Replacing side chains in a minibinder against a Bacillales phosphoesterase

The target is a phosphoesterase from Bacillales: MKLLVVSDSHGLENELQIISERHPEAEMLIHCGDSELEMTHLAMTGYQGVAGNCDWPGAGYPNDRIIDLEDGAMKVFVTHGHLYNVKMTEMNLIYKAEEVGANLVCFGHTHYAGSEQTNGMIVLNPGSIRMPRGRKEPTYALLDWDRSKRQLSLEFYTPKGEKVSALGAVYQL

The starting binder is: SREELRFIKDVVKYKYDRIKERLEYGVDQLKGIDPKLAKEVKKAVEKALKELKDFNLKALKKLYRANGREDDLSDFDDF

Modelled complex:
């Protein structure tokens, strides 16, 4: 099962559509907030979005999403992260994710692309497709969940579809 | 109503957060070009953002008090 994770697009429209069309095999499309678009905007079609701090309060996004994949084999917690103070520490985000029983945490806000495994959970920031920080490349992530192996593979791409190999990872749950 | 005032507060915060995001990203990009200037600009940006935040909070609290909502100032805890 493949998941597409995008964040912090900050008003980009065409790139969201190009990215979703590039990966038709993705069964789930996640946006970690700061799209600066209404939830019903055409560019957000198919994306499971959350509210970021730069999103219009009336845009229609929930603050968080809890997504059950493959009949509950994997639970995904999606948030922007600003409500959990992730620019200062990831501790509050990790506590919330543990409370909800998440296996995968997807967040944004910092614009720093990367992933790690902590307390058995995979914690992912896809970076920003518009305003990357820490790295020069704008990024999004494509995840491949293998239920039989309980293995999550992550690859990062630029909005133009170029792989950012240094950010790639494979995790065992 | 408190709900109407809270929405106005949320809009002000949203506009502030968008300004902050753009300015901080600009400073970050400048670090890669001229680190000494980036340090000076960062300090000026932080000062301007603090002044804008303080102005916004003062104006919103005045609006709340003018509408008899002095007890609802906890609405600003996320500022």

Every structure and outcome here is computed, and none has been confirmed by experiment.

Consider D10I, in the binder's first helix. Relative to the starting design, which is the first baseline, predicted affinity is lowered. Isoleucine rests against target P57 just as aspartate does, so the more hydrophobic side chain finds no new partner. Farther along the helix, binder R22 loses its hydrogen bond to target H10 and binder D28 stops packing against target R133, which may account for the decline.

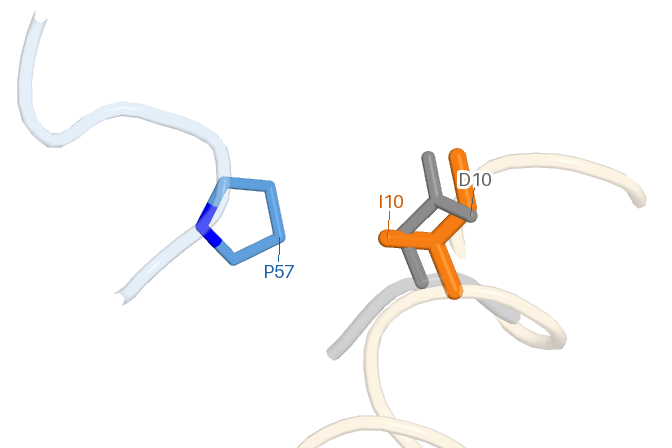
Binder D10I beside target P57, with the old side chain in gray, the new one in orange and the target in blue. In every panel, a dashed line is a polar contact in that particular model; the description keeps to bonds found in a majority of the models.

If the binder undergoes R18Q, its complex with the target is predicted to form more readily. Arginine makes a salt bridge with target E36 and touches target C54. Glutamine lies against both, hydrogen bonding to E36 and to the backbone of C54, while binder D17 gains a hydrogen bond to target N53. A neutral amide that can engage the backbone seems to suit this spot better than a long, charged side chain. R18Q joins the baseline.

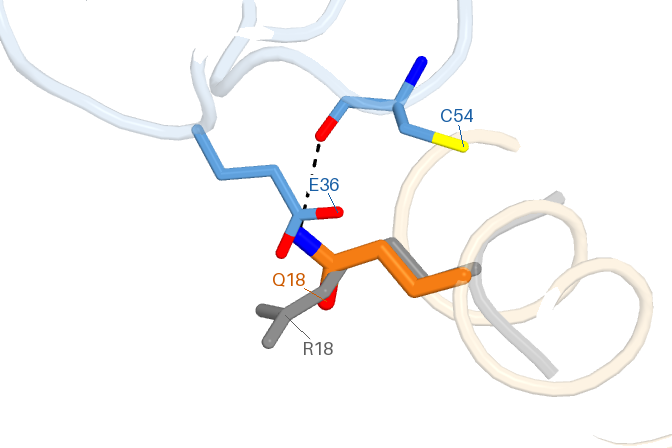
Binder R18Q with target E36 and C54.

The combined F7N, V11R, Y25L and D28N change greatly hurts predicted binding. In the baseline, binder F7 and V11 cover target W56 and P57, binder Y25 lies on target M131 and P132, and binder D28 pairs with target R133. The variant cannot be placed reliably on the target. Disturbing both ends of the contact surface may be too much, but no single replacement can be blamed.

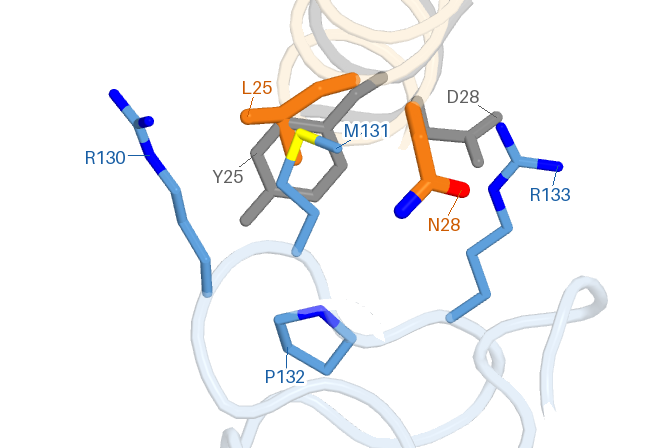
Binder Y25L and D28N with target R130, M131, P132 and R133.

Consider Y14Q. Relative to the baseline, modelled affinity is neither clearly raised nor lowered. Tyrosine lies along the target loop from C54 to P57, and glutamine touches the same stretch while adding a hydrogen bond to the C54 backbone. The aromatic ring appears dispensable, though the new bond brings no net gain. The baseline keeps Y14.

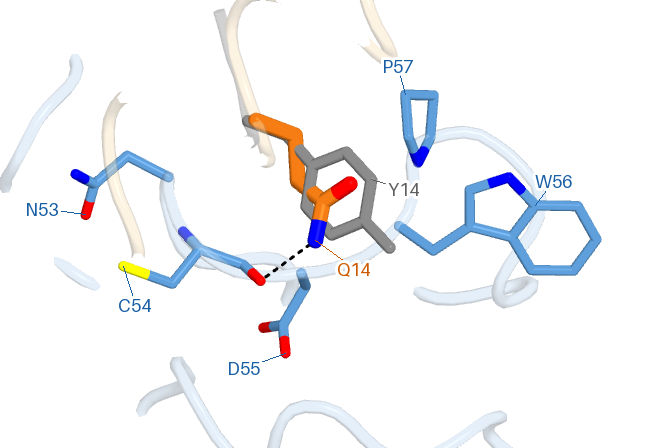
Binder Y14Q with target N53, C54, D55, W56 and P57.

If the binder undergoes Y14A, the complex is expected to form more readily. Alanine reaches only target C54 and W56. Other contacts disappear too: binder V11 leaves target P57, binder Q18 loses its hydrogen bond to target E36, and binder D28 loses its salt bridge with target R133. These losses do not explain the gain. One possibility is that a small residue with a strong preference for helices sits more comfortably against this loop. Y14A is carried forward alongside R18Q.

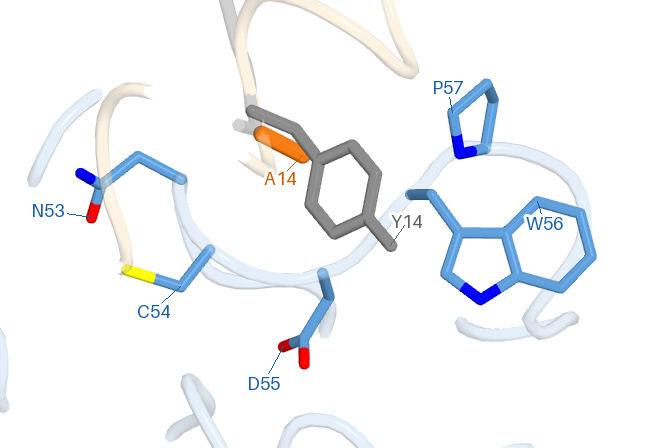
Binder Y14A with target N53, C54, D55, W56 and P57.

Making A14V, Q18M, E21A and E24Y together hurts computed binding severely, leaving no dependable model of the complex. Valine adds a branch next to target C54 and W56, and methionine cannot reproduce the side-chain hydrogen bond of binder Q18. Alanine removes the carboxylate through which binder E21 bonds to target H111 and R133, whereas binder E24 only grazes R133. Several causes are plausible, and this variant cannot separate them.

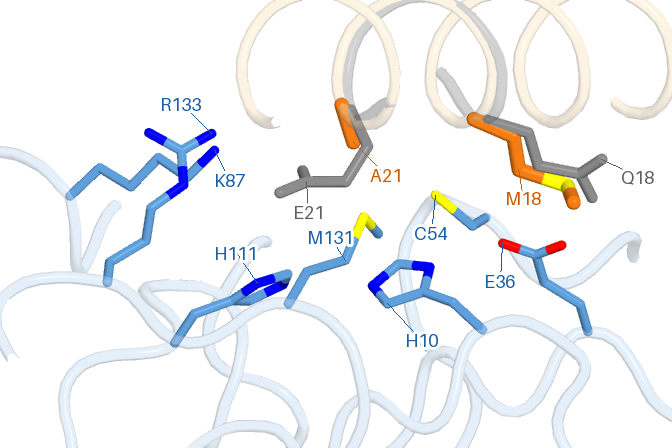
Binder E21A and Q18M, overlaid on the baseline pose, with target H10, E36, C54, H111, M131 and R133.

Consider Q18N. Predicted affinity falls far below that of the baseline. Asparagine carries the same amide as glutamine on a chain one carbon shorter. It hydrogen bonds to target E36 but no longer reaches target C54 or its backbone. Binder D17 also loses its bond to target N53, and binder E21 stops packing against target H111 and M131. Neither arginine nor asparagine makes the C54 backbone bond, which suggests that glutamine succeeds by holding an amide at a suitable distance.

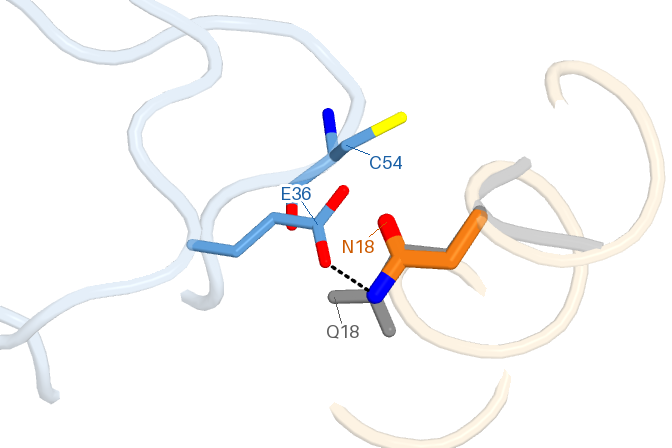
Binder Q18N with target E36 and C54.

If the binder undergoes F7M, D10E, E21K and Y25S, the complex is predicted to form far less readily. The replacements alter the binder's contacts around target P57, reverse a charge beside target H111 and R133, and take the ring away from target M131 and P132. No trustworthy binding arrangement emerges, so the new contacts, and each replacement's share of the loss, are unknown.

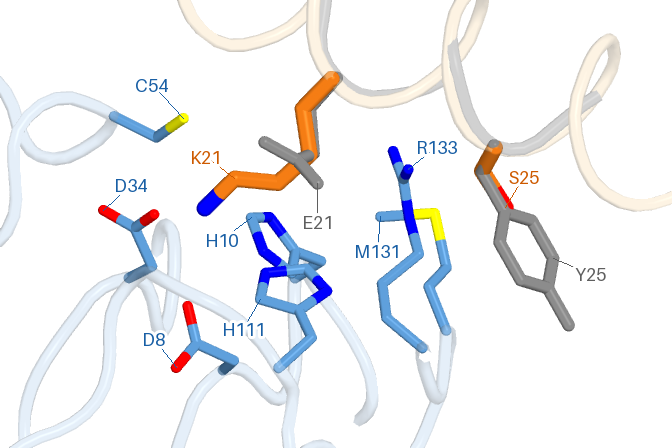
Binder E21K and Y25S, overlaid on the baseline pose, with target D8, H10, D34, H111, M131 and R133.

The Y25F change is about neutral for predicted binding. Phenylalanine covers target M131 and P132 as tyrosine does, suggesting that the hydroxyl contributes little. Nearby, target R133 switches its salt bridge from binder E21 to binder D28. The baseline retains Y25.

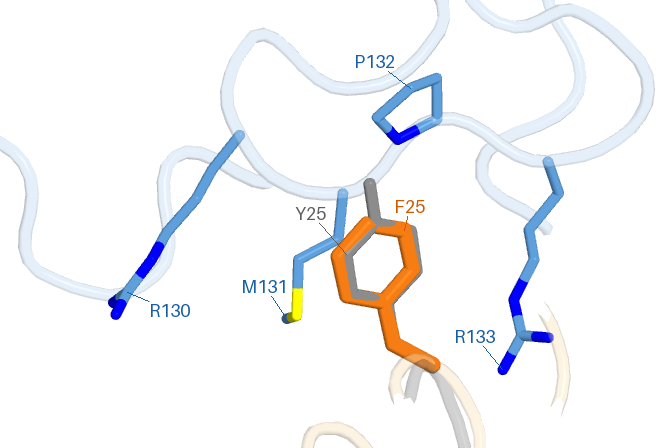
Binder Y25F with target R130, M131, P132 and R133.

Consider F7D. Modelled affinity is sharply lowered. In the current baseline, the phenylalanine rests on target P57 and G58, whereas aspartate only brushes P57, and the binder shifts. Binder V11, V12 and K15 pick up target D55, W56 and E36, respectively. Meanwhile, binder D10 leaves target P57, binder A14 leaves target W56, and binder D17 loses its bond to target N53. A short acidic side chain may fit poorly here, and the new contacts apparently do not make up for the old.

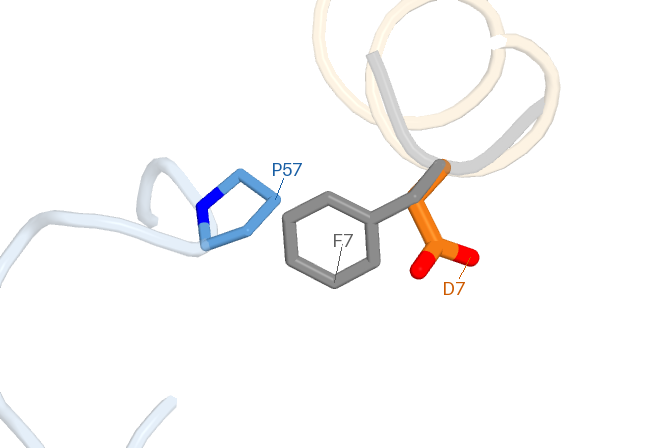
Binder F7D with target P57, the earlier binder overlaid on the variant's pose.

If the binder undergoes F7W, the complex is expected to form much less readily. Tryptophan is aromatic like the phenylalanine that touches target P57 and G58, yet the variant has no well-defined position on the target. The larger ring may be hard to accommodate against this loop, although there are no reliable contacts to confirm that.

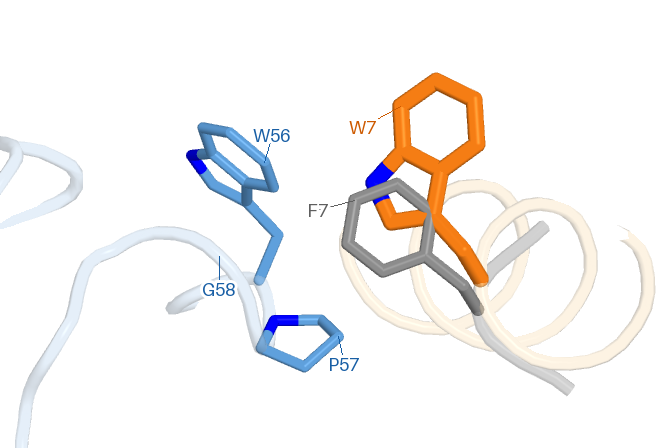
Binder F7W, overlaid on the baseline pose, with target W56, P57 and G58.

The K20E change is roughly neutral for computed binding. Neither lysine nor glutamate makes a lasting contact with the target, which probably explains why even a charge reversal in the contacting helix is tolerated. The baseline keeps K20.

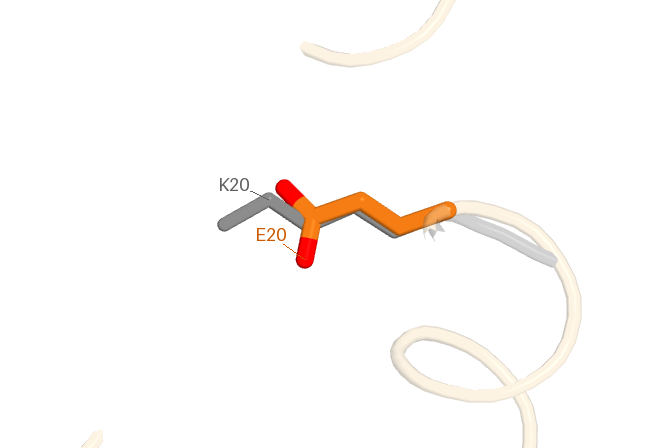
Binder K20E, with no target residue close enough to be drawn.

Consider E21A on its own. Predicted affinity is greatly lowered, and the binder can no longer be positioned with confidence. The glutamate sits among target H10, H111 and M131, hydrogen bonding to H111 and forming a salt bridge with target R133. Alanine has neither the reach nor the polar group for this role. The result suggests that binder E21 anchors the interface.

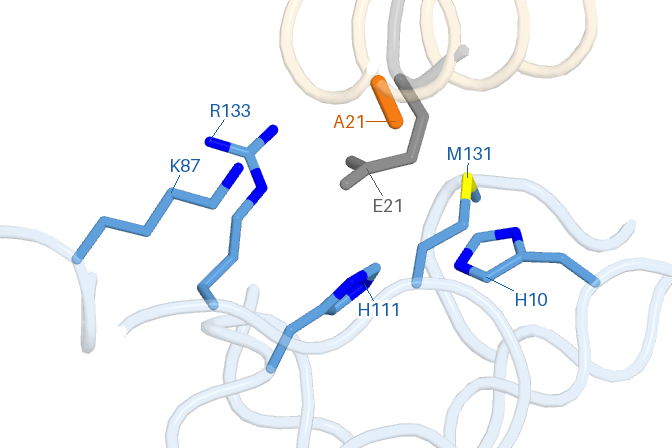
Binder E21A, overlaid on the baseline pose, with target H10, K87, H111, M131 and R133.

If the binder undergoes E21K, the complex is predicted to form far less readily, again without a credible arrangement. Lysine is long, but it would bring a positive charge near target K87 and R133, and it cannot accept a hydrogen bond as glutamate does. Read together with E21A, this implies that the site needs the carboxylate as well as the length.

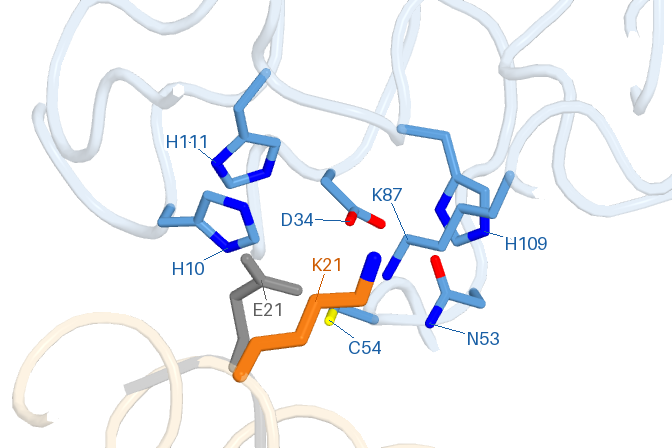
Binder E21K, overlaid on the baseline pose, with target H10, D34, K87, H109 and H111.

The Y25S change hurts modelled binding. Serine still touches target M131 but loses target P132. Binder E24 and D28 gain salt bridges with target R133, yet these apparently cannot substitute for a broad ring lying across the nonpolar methionine and proline.

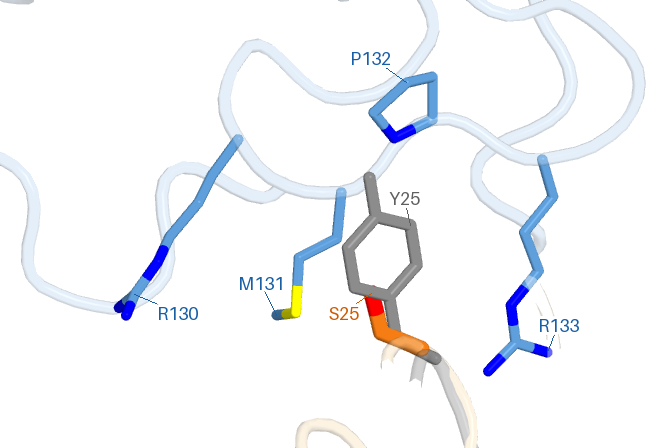
Binder Y25S with target R130, M131, P132 and R133.

Consider Y25I. Relative to the baseline, expected affinity is lowered. Isoleucine touches target M131 and R133 but misses P132. Binder E21 leaves M131 and moves its salt bridge from target R133 to K87, coming near the like-charged target D34, while binder D28 pairs with R133. Hydrophobicity alone seems insufficient at binder position 25: tyrosine and phenylalanine both reach P132, and serine and isoleucine do not.

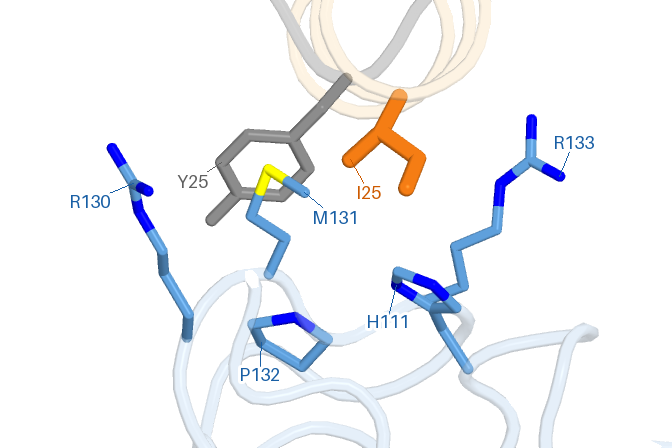
Binder Y25I with target H111, R130, M131, P132 and R133.

If the binder undergoes F7K, D10G, E40K and E46D, the complex is predicted to form more readily. Binder K7 and G10 only skim target P57, where their predecessors pack against it. Binder positions 40 and 46, in the second helix, have no consistent target contact before or after. Binder E21 even loses its hydrogen bond to target H111 and approaches target D34. The contacts do not explain the improvement, and no one replacement can take the credit. All four enter the baseline.

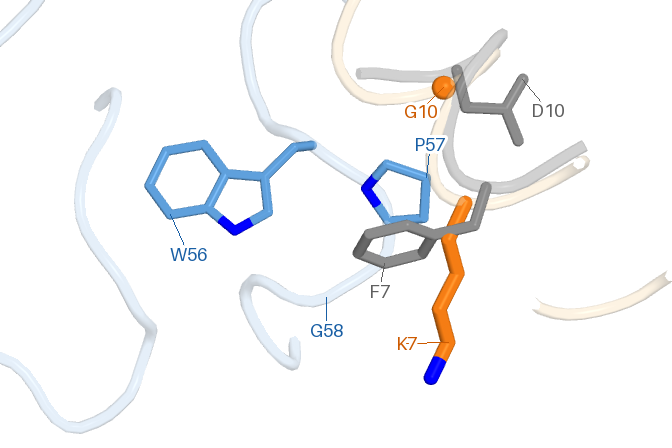
Binder F7K and D10G with target W56, P57 and G58.

The best design overall carries F7K, D10G, Y14A, R18Q, E40K and E46D. Its interface is modelled with confidence, and it is predicted to bind far better than the starting binder. Its sequence is: SREELRKIKGVVKAKYDQIKERLEYGVDQLKGIDPKLAKKVKKAVDKALKELKDFNLKALKKLYRANGREDDLSDFDDF

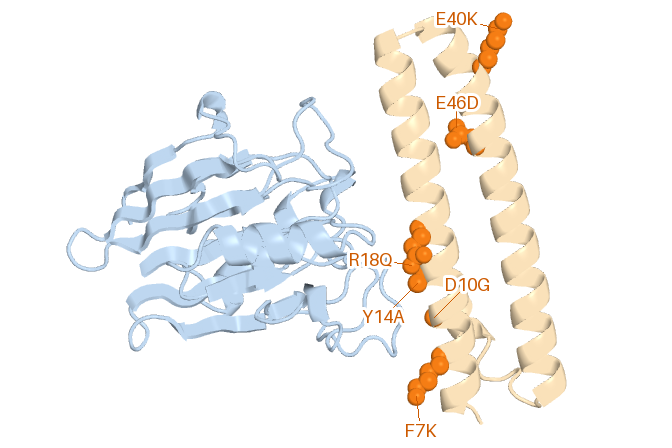
The whole final complex, with the target in pale blue, the binder in pale orange and side chains that differ from the start as orange spheres.

Against this target, the predictions favor a helix that meets the target's loops through binder positions 14 to 28. They prefer a small alanine at 14 against target C54 and W56, and a glutamine at 18 that lies on target E36 and reaches the C54 backbone. Position 21 calls for glutamate among target H10, H111, M131 and R133, and position 25 for tyrosine or phenylalanine over target M131 and P132. Three further binder residues support the interface, though none is tested alone: D17 bonds to target N53, R22 engages target E36 and the H10 backbone, and D28 rests on target R133.

The predictions argue against shortening the amide at binder position 18, removing or reversing the charge at 21, and giving up the ring at 25. They also disfavor aspartate or tryptophan at 7 and isoleucine at 10, even though the best design makes little contact at either position.